The target was an HTH-like domain-containing protein from Bacillota.

Target sequence: MTEYQLAMILKDMYQKGEVCREQTTMIHLFGIKYSSSIRDYGLSIKKILEYAQLPESYKTEINKGMKLSKYVVAK

Starting nanobody (VHH), numbered sequentially along the chain: QVQLQESGGGLVQAGGSLRLSCAASGSSRVILLMGWYRQAPGKQRELVAHSASDGTTNYADSVKGRFTISRDNAKNTVYLQMNSLKPEDTAVYYCNALEYDDYTPAVNYWGQGTQVTVSS

Here is the predicted structure of the unmutated complex.
């Protein structure tokens, strides 16, 4: 997995979340679902957000989702 | 399983053009991204271009203005028009497809690669 590929997944999840006002929830879910890909490949969250055309400030929300991945899995 | 069939590679003089094609078959989910990566000997595989299912495109800086990606969603086929080719473009070009939906993990599929050789 590359930063650009993860960025396109994030962009799609975020846009779907906008429809139902769950944008931040979808960012957290992204962090849960893709935490291993980000860590294991040493990927930059900053670059992921840049490619997704999302604010760098969402780095905190991705990190929250990645921390949750130790305790939860996505359905 | 998604299968990718590449075509269009070959040997070309510098300044010339080639058109790559990649057709995907066997998909049961949305193919979110289709595009090409390339790998020259002794180098890491790098992105060349992607086309998303919504028509969004992205290019490596080294190919902007020279390469054009297009996608036919009805045929699940992506094309790369390569103009003004340089010896530095010599590489194996790999088709890539990212299959994704809300309910299943994303899956990357890769073609076997097609050689592009640009002679000076």
């Amino acid at each position: 997995m590359t930063e650009y590929q993860l960025a396109m997944i994030l962009k799609d999840m975020y846009q779907k979340g906008e429809v139902c006002r769950e944008q931040t929830t979808m960012i957290h879910l992204f962090g849960i679902k893709y935490s291993s890909s980000i860590r294991d490949y040493g990927l930059s969250i900053k670059k992921i957000l840049e490619y997704a055309q999302l604010p760098e400030s969402y780095k905190t929300e991705i990190n929250k989702g990645m921390k949750l991945s130790k305790y939860v899995v996505a359905k | 399983q998604v299968q990718l069939q590449e075509s269009g590679g070959g040997l070309v003089q510098a300044g010339g053009s080639l058109r790559l094609s990649c057709a995907a078959s066997g998909s049961s989910r949305v193919i979110l991204l289709m595009g090409w990566y390339r790998q020259a000997p002794g180098k890491q595989r790098e992105l060349v271009a992607h086309s998303a299912s919504d028509g969004t495109t992205n290019y490596a800086d080294s190919v902007k203005g020279r390469f054009t990606i297009s996608r036919d969603n009805a045929k699940n086929t992506v094309y790369l028009q390569m103009n003004s080719l340089k010896p530095e473009d010599t590489a194996v070009y790999y088709c890539n497809a990212l299959e994704y939906d809300d309910y299943t993990p994303a899956v990357n599929y890769w073609g076997q690669g097609t050689q592009v050789t640009v002679s000076s």

All structures and binding outcomes here were estimated by computation, and none was measured.

## Mutant 1: L33F/D102H

In the starting binder, L33 of CDR1 lay against the target's Y4, Q5 and M8, while D102 of CDR3 formed a salt bridge with target K16 and a backbone hydrogen bond to target K33. The binder with L33F/D102H was predicted to bind less avidly than the starting design, which remained the baseline.

The mutant could not be placed reliably on the target. A phenyl ring may have been too bulky at position 33, but its effect could not be separated from that of D102H.

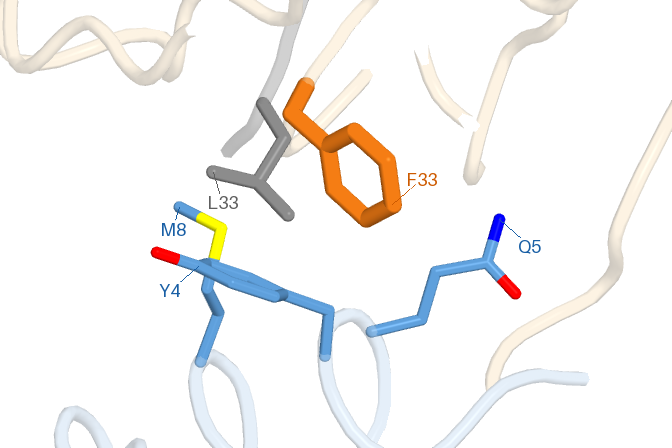
Binder swap L33F beside target Y4, Q5 and M8, with the old side chain in gray, the new one in orange and the target's residues in blue. These views use one predicted model apiece and draw its polar contacts as dashes; only those that persist from model to model count as bonds in the text.

## Mutant 2: D102N

This swap removed the charge from binder D102, the partner of target K16 and K33, while keeping its shape. The binder bearing D102N performed about like the baseline in the predictions, and the swap was not kept.

N102 retained the backbone hydrogen bond to K33 and lost the salt bridge with K16. That ion pair apparently contributed little, as is common when charges can be satisfied by water instead.

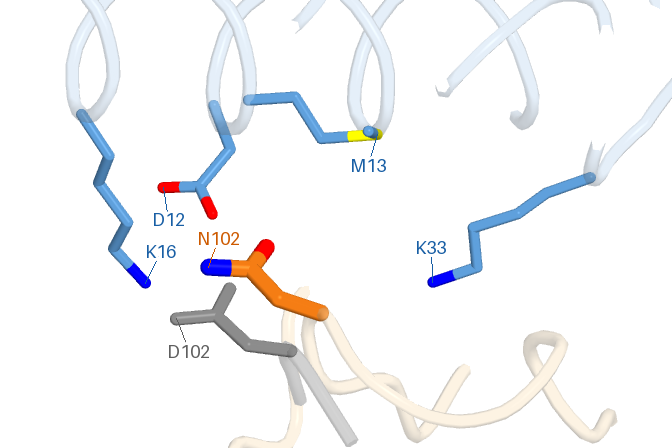
Binder swap D102N with target D12, M13, K16 and K33.

## Mutant 3: L33D/L98V

Two binder leucines changed: L33, which touched target Y4, Q5 and M8, and L98 of CDR3, which touched target M1, Q5 and I9. With L33D/L98V introduced, the computed verdict for binding was impairment, and the baseline stood.

No dependable bound structure emerged. Aspartate would be costly to bury beside Y4 and M8, and valine might fall short of M1 and I9. Either or both could have been responsible.

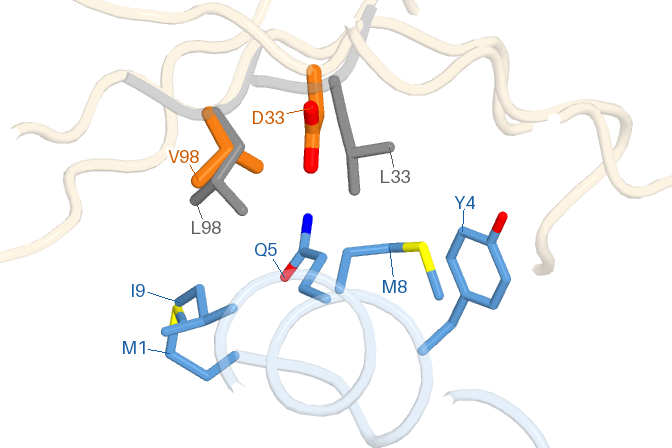
Binder swaps L33D/L98V, laid onto the earlier design's pose, with target M1, Y4, Q5, M8 and I9.

## Mutant 4: N58H/Y100R

Binder N58 of CDR2 rested against target Y4. Binder Y100 of CDR3 contacted target I9 and D12 and hydrogen-bonded to the latter. With N58H/Y100R in place, the binder was expected to bind about as well as the baseline, and neither swap was carried forward.

H58 still touched Y4. R100 kept the I9 contact and formed a salt bridge with D12, but brought its positive charge close to target K16. Binder A106 also came against I9. Attraction and repulsion may have roughly cancelled, though the two swaps could also have offset each other.

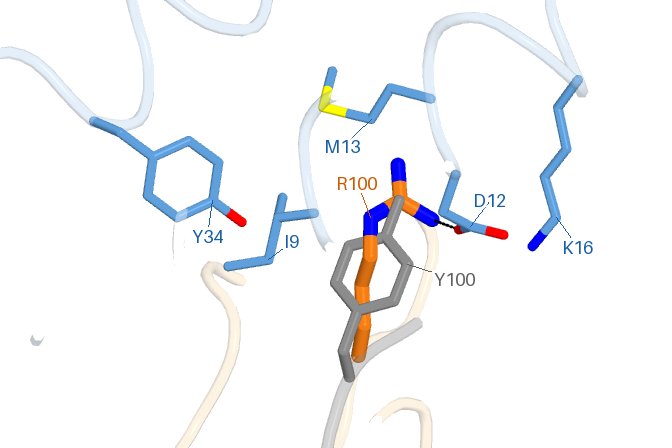
Binder swap Y100R with target I9, D12, M13, K16 and Y34.

## Mutant 5: Y100K

Binder Y100, with its I9 contact and hydrogen bond to target D12, was this time changed alone. The Y100K variant looked like neither a better nor a worse binder in the modelling, so tyrosine stayed.

K100 lay along target I9 and M13 and paired with D12, again close to the like charge of K16. Binder A106 again met I9. Lysine's long hydrocarbon stem and hydrogen-donating tip probably covered both of tyrosine's roles, with K16 limiting any gain.

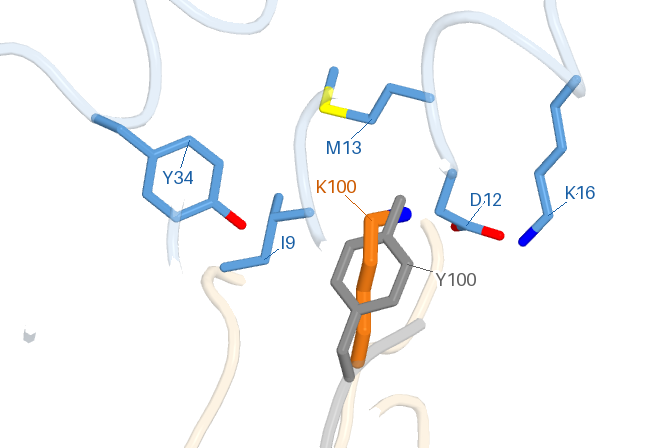
Binder swap Y100K with target I9, D12, M13, K16 and Y34.

## Mutant 6: L33V

This swap shortened binder L33, which touched target Y4, Q5 and M8, while leaving it hydrophobic. The binder with L33V was predicted to bind more avidly than the baseline and replaced it.

V33 kept Y4 and M8 but no longer reached Q5. In CDR2, binder A52 gained contacts with Y4 and M8, and H50 with target T2, while binder D102 lost its backbone hydrogen bond to target K33. The smaller side chain probably let CDR2 settle closer to the helix carrying Y4 and M8.

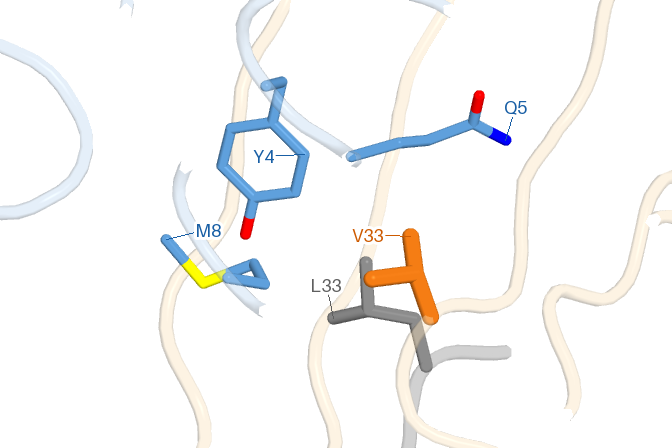
Binder swap L33V with target Y4, Q5 and M8.

## Mutant 7: L98F/P105L

Both swaps were in CDR3, where L98 contacted target M1, Q5 and I9, and P105 only grazed target Y34. The binder bearing L98F/P105L outperformed the baseline in predicted binding, and both swaps were carried forward.

F98 met the same three residues with a larger side chain, L105 settled against target K33 and Y34, and binder Y100 reached target M13. Binder D102 no longer sat near the like charge of target D12. The binder's H50 contact with T2 and its N96 hydrogen bond to Q5 were lost. Greater nonpolar burial was a likely cause, but neither swap could be credited alone.

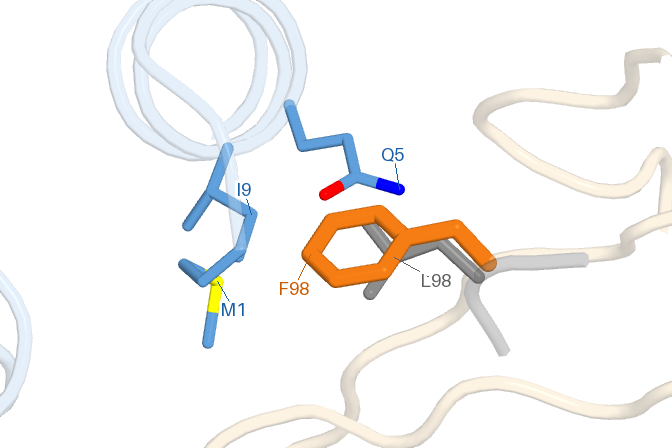
Binder swap L98F with target M1, Q5 and I9.

## Mutant 8: D101R

This swap reversed the charge of binder D101, a CDR3 residue that only brushed target K33. With D101R introduced, the computed verdict was severe impairment, and the swap was dropped.

R101 made no lasting contact with the target, so the contacts did not explain the loss. An added positive charge may have been unwelcome in a loop facing target K16 and K33, or the aspartate may have helped shape CDR3.

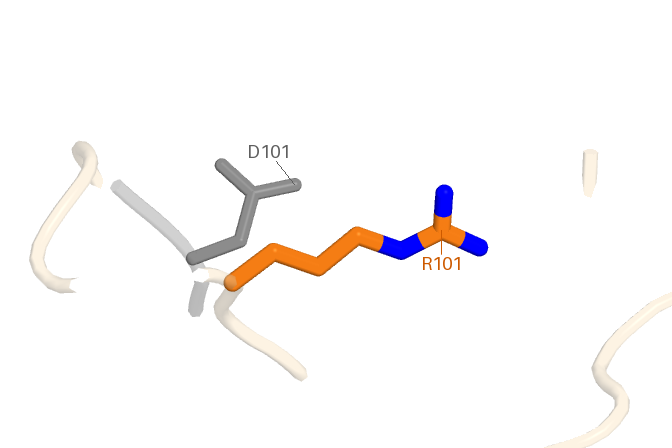
Binder swap D101R, with no target residue close enough to be drawn.

## Mutant 9: A106I

Binder A106 of CDR3 made only glancing contact with target M1, I9 and Y34. With A106I in place, the binder was expected to bind better, and it became the baseline.

I106 pressed against M1 and Y34. Binder D102 gained a salt bridge with target K33, while binder N108 lost its hydrogen bond to target Q5. Isoleucine probably filled nonpolar space that alanine had left open.

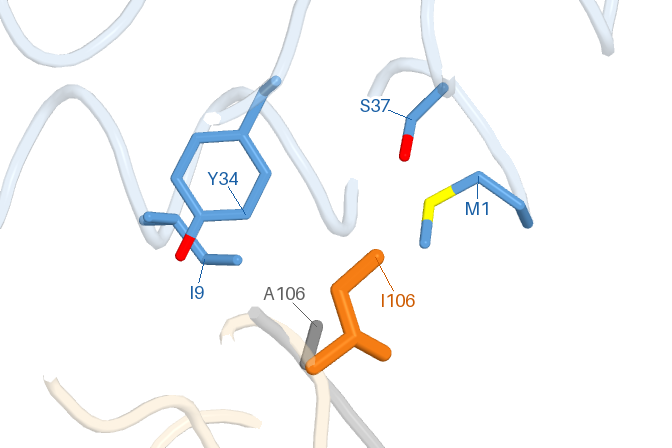
Binder swap A106I with target M1, I9, Y34 and S37.

## Mutant 10: V107E

Binder V107, the next residue in CDR3, had no persistent contact with the target. The V107E variant looked like a far worse binder in the modelling and was set aside.

Its position on the target was uncertain, and no lost contact accounted for the result. Valine may have supported the loop conformation that presented binder L105 and I106, a role that a charged side chain could fill poorly.

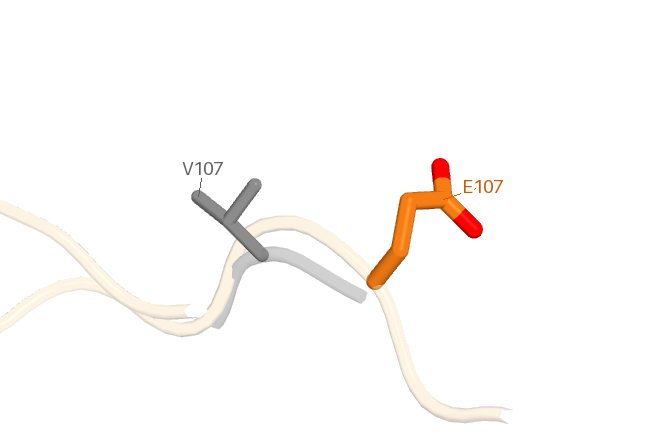
Binder swap V107E, with no target residue near enough to be shown.

## Mutant 11: T56D

Binder T56 of CDR2 hydrogen-bonded to target Y4 through both backbone and side chain. The binder with T56D was predicted to bind far less avidly than the baseline, which was retained.

D56 hydrogen-bonded to target Y4 and Q53, but the backbone bond was gone. Binder A52 lost both its backbone hydrogen bond to Y4 and its packing there, and H50 lost its contact with Q5. CDR3 gained links from D102 to target K33, I106 to I9 and N108 to Q5. These apparently could not compensate for loosening CDR2 around Y4.

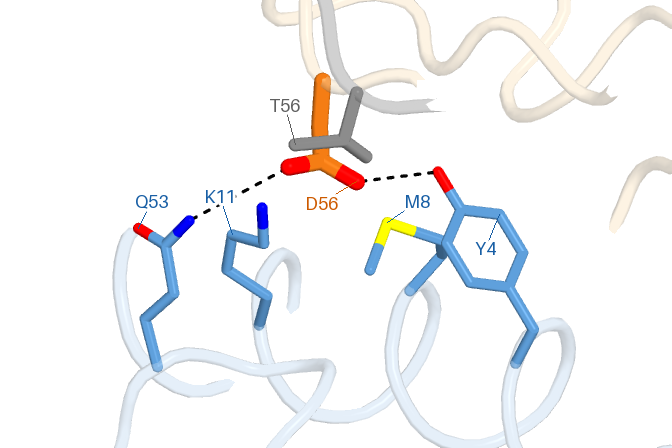
Binder swap T56D with target Y4, M8, K11 and Q53.

## Mutant 12: N58H

In this baseline, binder N58 lay against both Y4 and Y51 of the target. The binder bearing N58H underperformed the baseline by a wide margin in the predictions, so asparagine stayed.

H58 kept both contacts and added a hydrogen bond to Y51, leaving the decline unexplained by contacts. Histidine had been tolerated alongside Y100R in the starting design, so its cost may have depended on the surrounding swaps and a closer CDR2 fit.

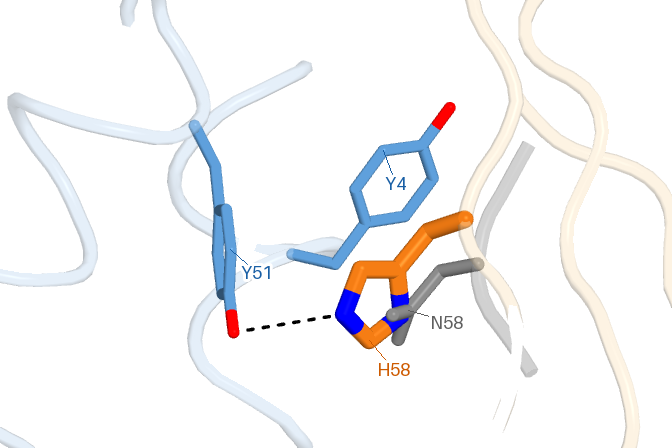
Binder swap N58H with target Y4 and Y51.

## Mutant 13: V30I/N58H

This mutant changed binder V30, a CDR1 residue with no regular target contact, together with N58, the neighbor of target Y4 and Y51. With V30I/N58H introduced, the computed verdict was a large impairment, and neither swap was kept.

I30 also made no consistent contact, and H58 touched both tyrosines without the hydrogen bond to Y51. Since N58H alone had fared similarly, it was the likely cause, and V30I offered no evident rescue.

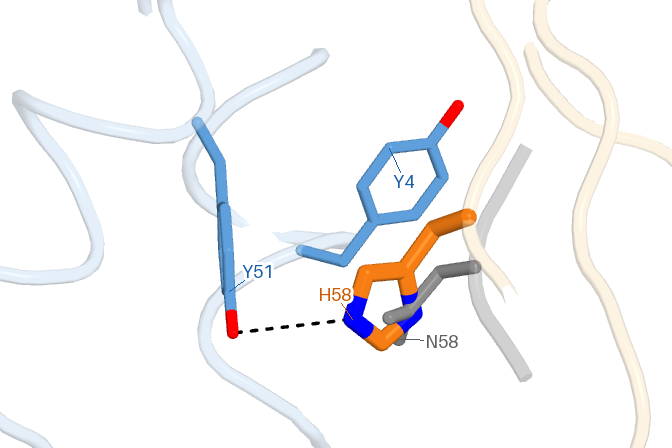
Binder swap N58H, from the double mutant, with target Y4 and Y51.

## Mutant 14: Y100F

This swap removed only the hydroxyl of binder Y100, which now lay against target I9, D12 and M13 and hydrogen-bonded to D12. With Y100F in place, the binder was expected to bind far worse, and the baseline was unchanged.

The modelling found no trustworthy arrangement for the complex. Phenylalanine cannot donate a side-chain hydrogen bond, whereas tyrosine and the lysine and arginine tolerated in the starting design all can. D12 therefore seemed to need a polar partner.

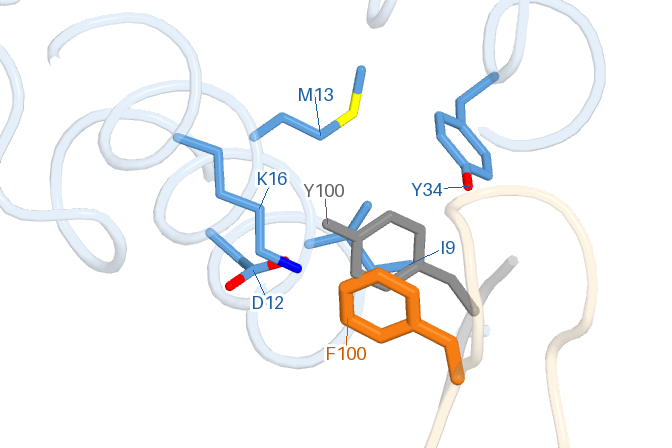
Binder swap Y100F with target I9, D12, M13, K16 and Y34.

## Mutant 15: F98S

Binder F98, which covered target M1, Q5 and I9, became a small polar residue. The F98S variant looked like a much weaker binder in the predictions and was discarded.

S98 hydrogen-bonded to Q5 but gave up the ring's packing. Binder N58 also lost its contact with target Y51, and D102 its salt bridge with target K33. The hydrogen bond was probably a poor trade for that buried nonpolar surface.

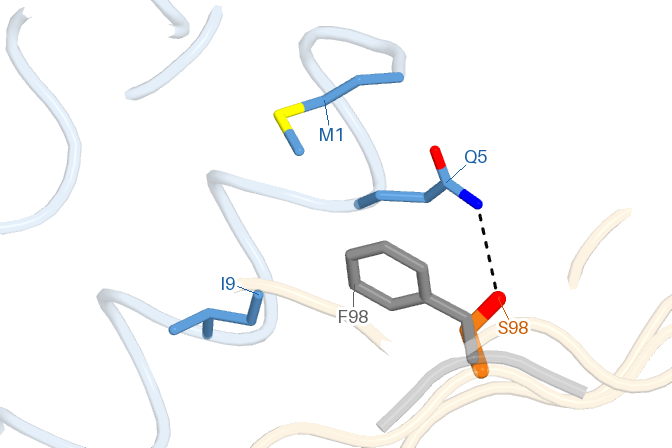
Binder swap F98S with target M1, Q5 and I9.

## Mutant 16: Y100D

Binder Y100, which touched target I9 and M13 and hydrogen-bonded to D12, was replaced by a short acidic residue. The binder with Y100D was predicted to bind far less avidly, and tyrosine was retained.

No reliable binding geometry was found. Aspartate would be expected to repel D12 and offer little surface to I9 and M13, consistent with a preference for a long hydrogen-bond donor here.

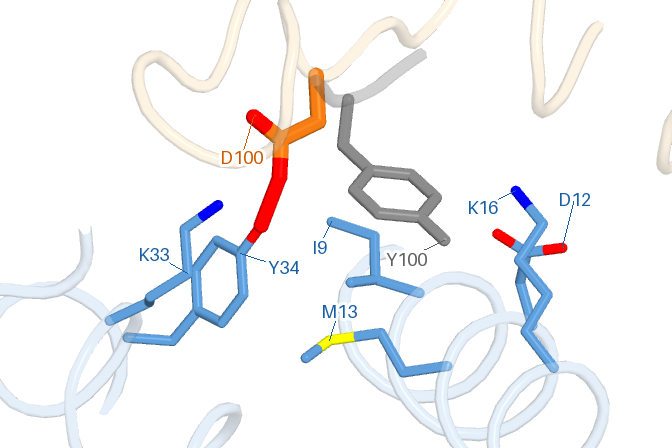
Binder swap Y100D with target I9, D12, M13, K16, K33 and Y34.

## What the predictions favored

The best design carried L33V/L98F/P105L/A106I. It had a confidently modelled interface and was predicted to bind far better than the start.

Final sequence: QVQLQESGGGLVQAGGSLRLSCAASGSSRVILVMGWYRQAPGKQRELVAHSASDGTTNYADSVKGRFTISRDNAKNTVYLQMNSLKPEDTAVYYCNAFEYDDYTLIVNYWGQGTQVTVSS

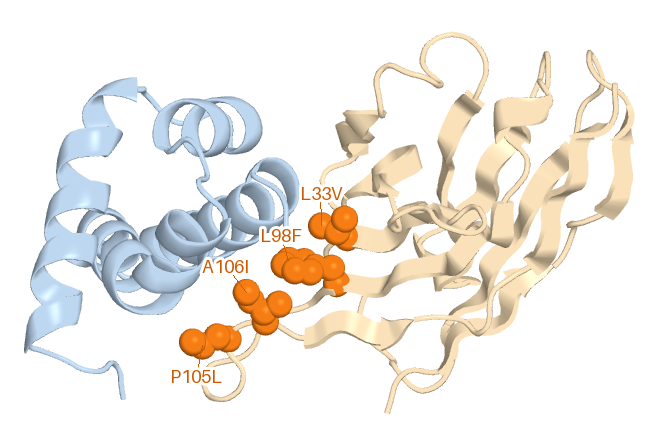
The whole final complex, with the target in pale blue, the binder in pale orange and the side chains that differ from the start as orange spheres.

The predictions favored close nonpolar coverage of target M1, Y4, M8, I9 and Y34. On the binder, that meant a compact valine at 33 beside L32, a large hydrophobic residue at 98 and isoleucine at 106. Leucine at 105 also fitted, though it was tested only with L98F. Position 100 appeared to need a long side chain that could lie along target I9 and donate a hydrogen bond to D12.

Around target Y4, the predictions favored keeping binder H50, A52, T56 and N58 as they were. Binder Y37 bonded to target Q5 and D54 paired with target K11, but neither was varied. The charge on binder D102 seemed dispensable in the starting design.

The swaps to avoid were a small polar residue at 98, phenylalanine or aspartate at 100, aspartate at 56 and, in the improved binder, histidine at 58. The predictions also disfavored arginine at 101 and glutamate at 107, although those binder positions had little or no contact with the target.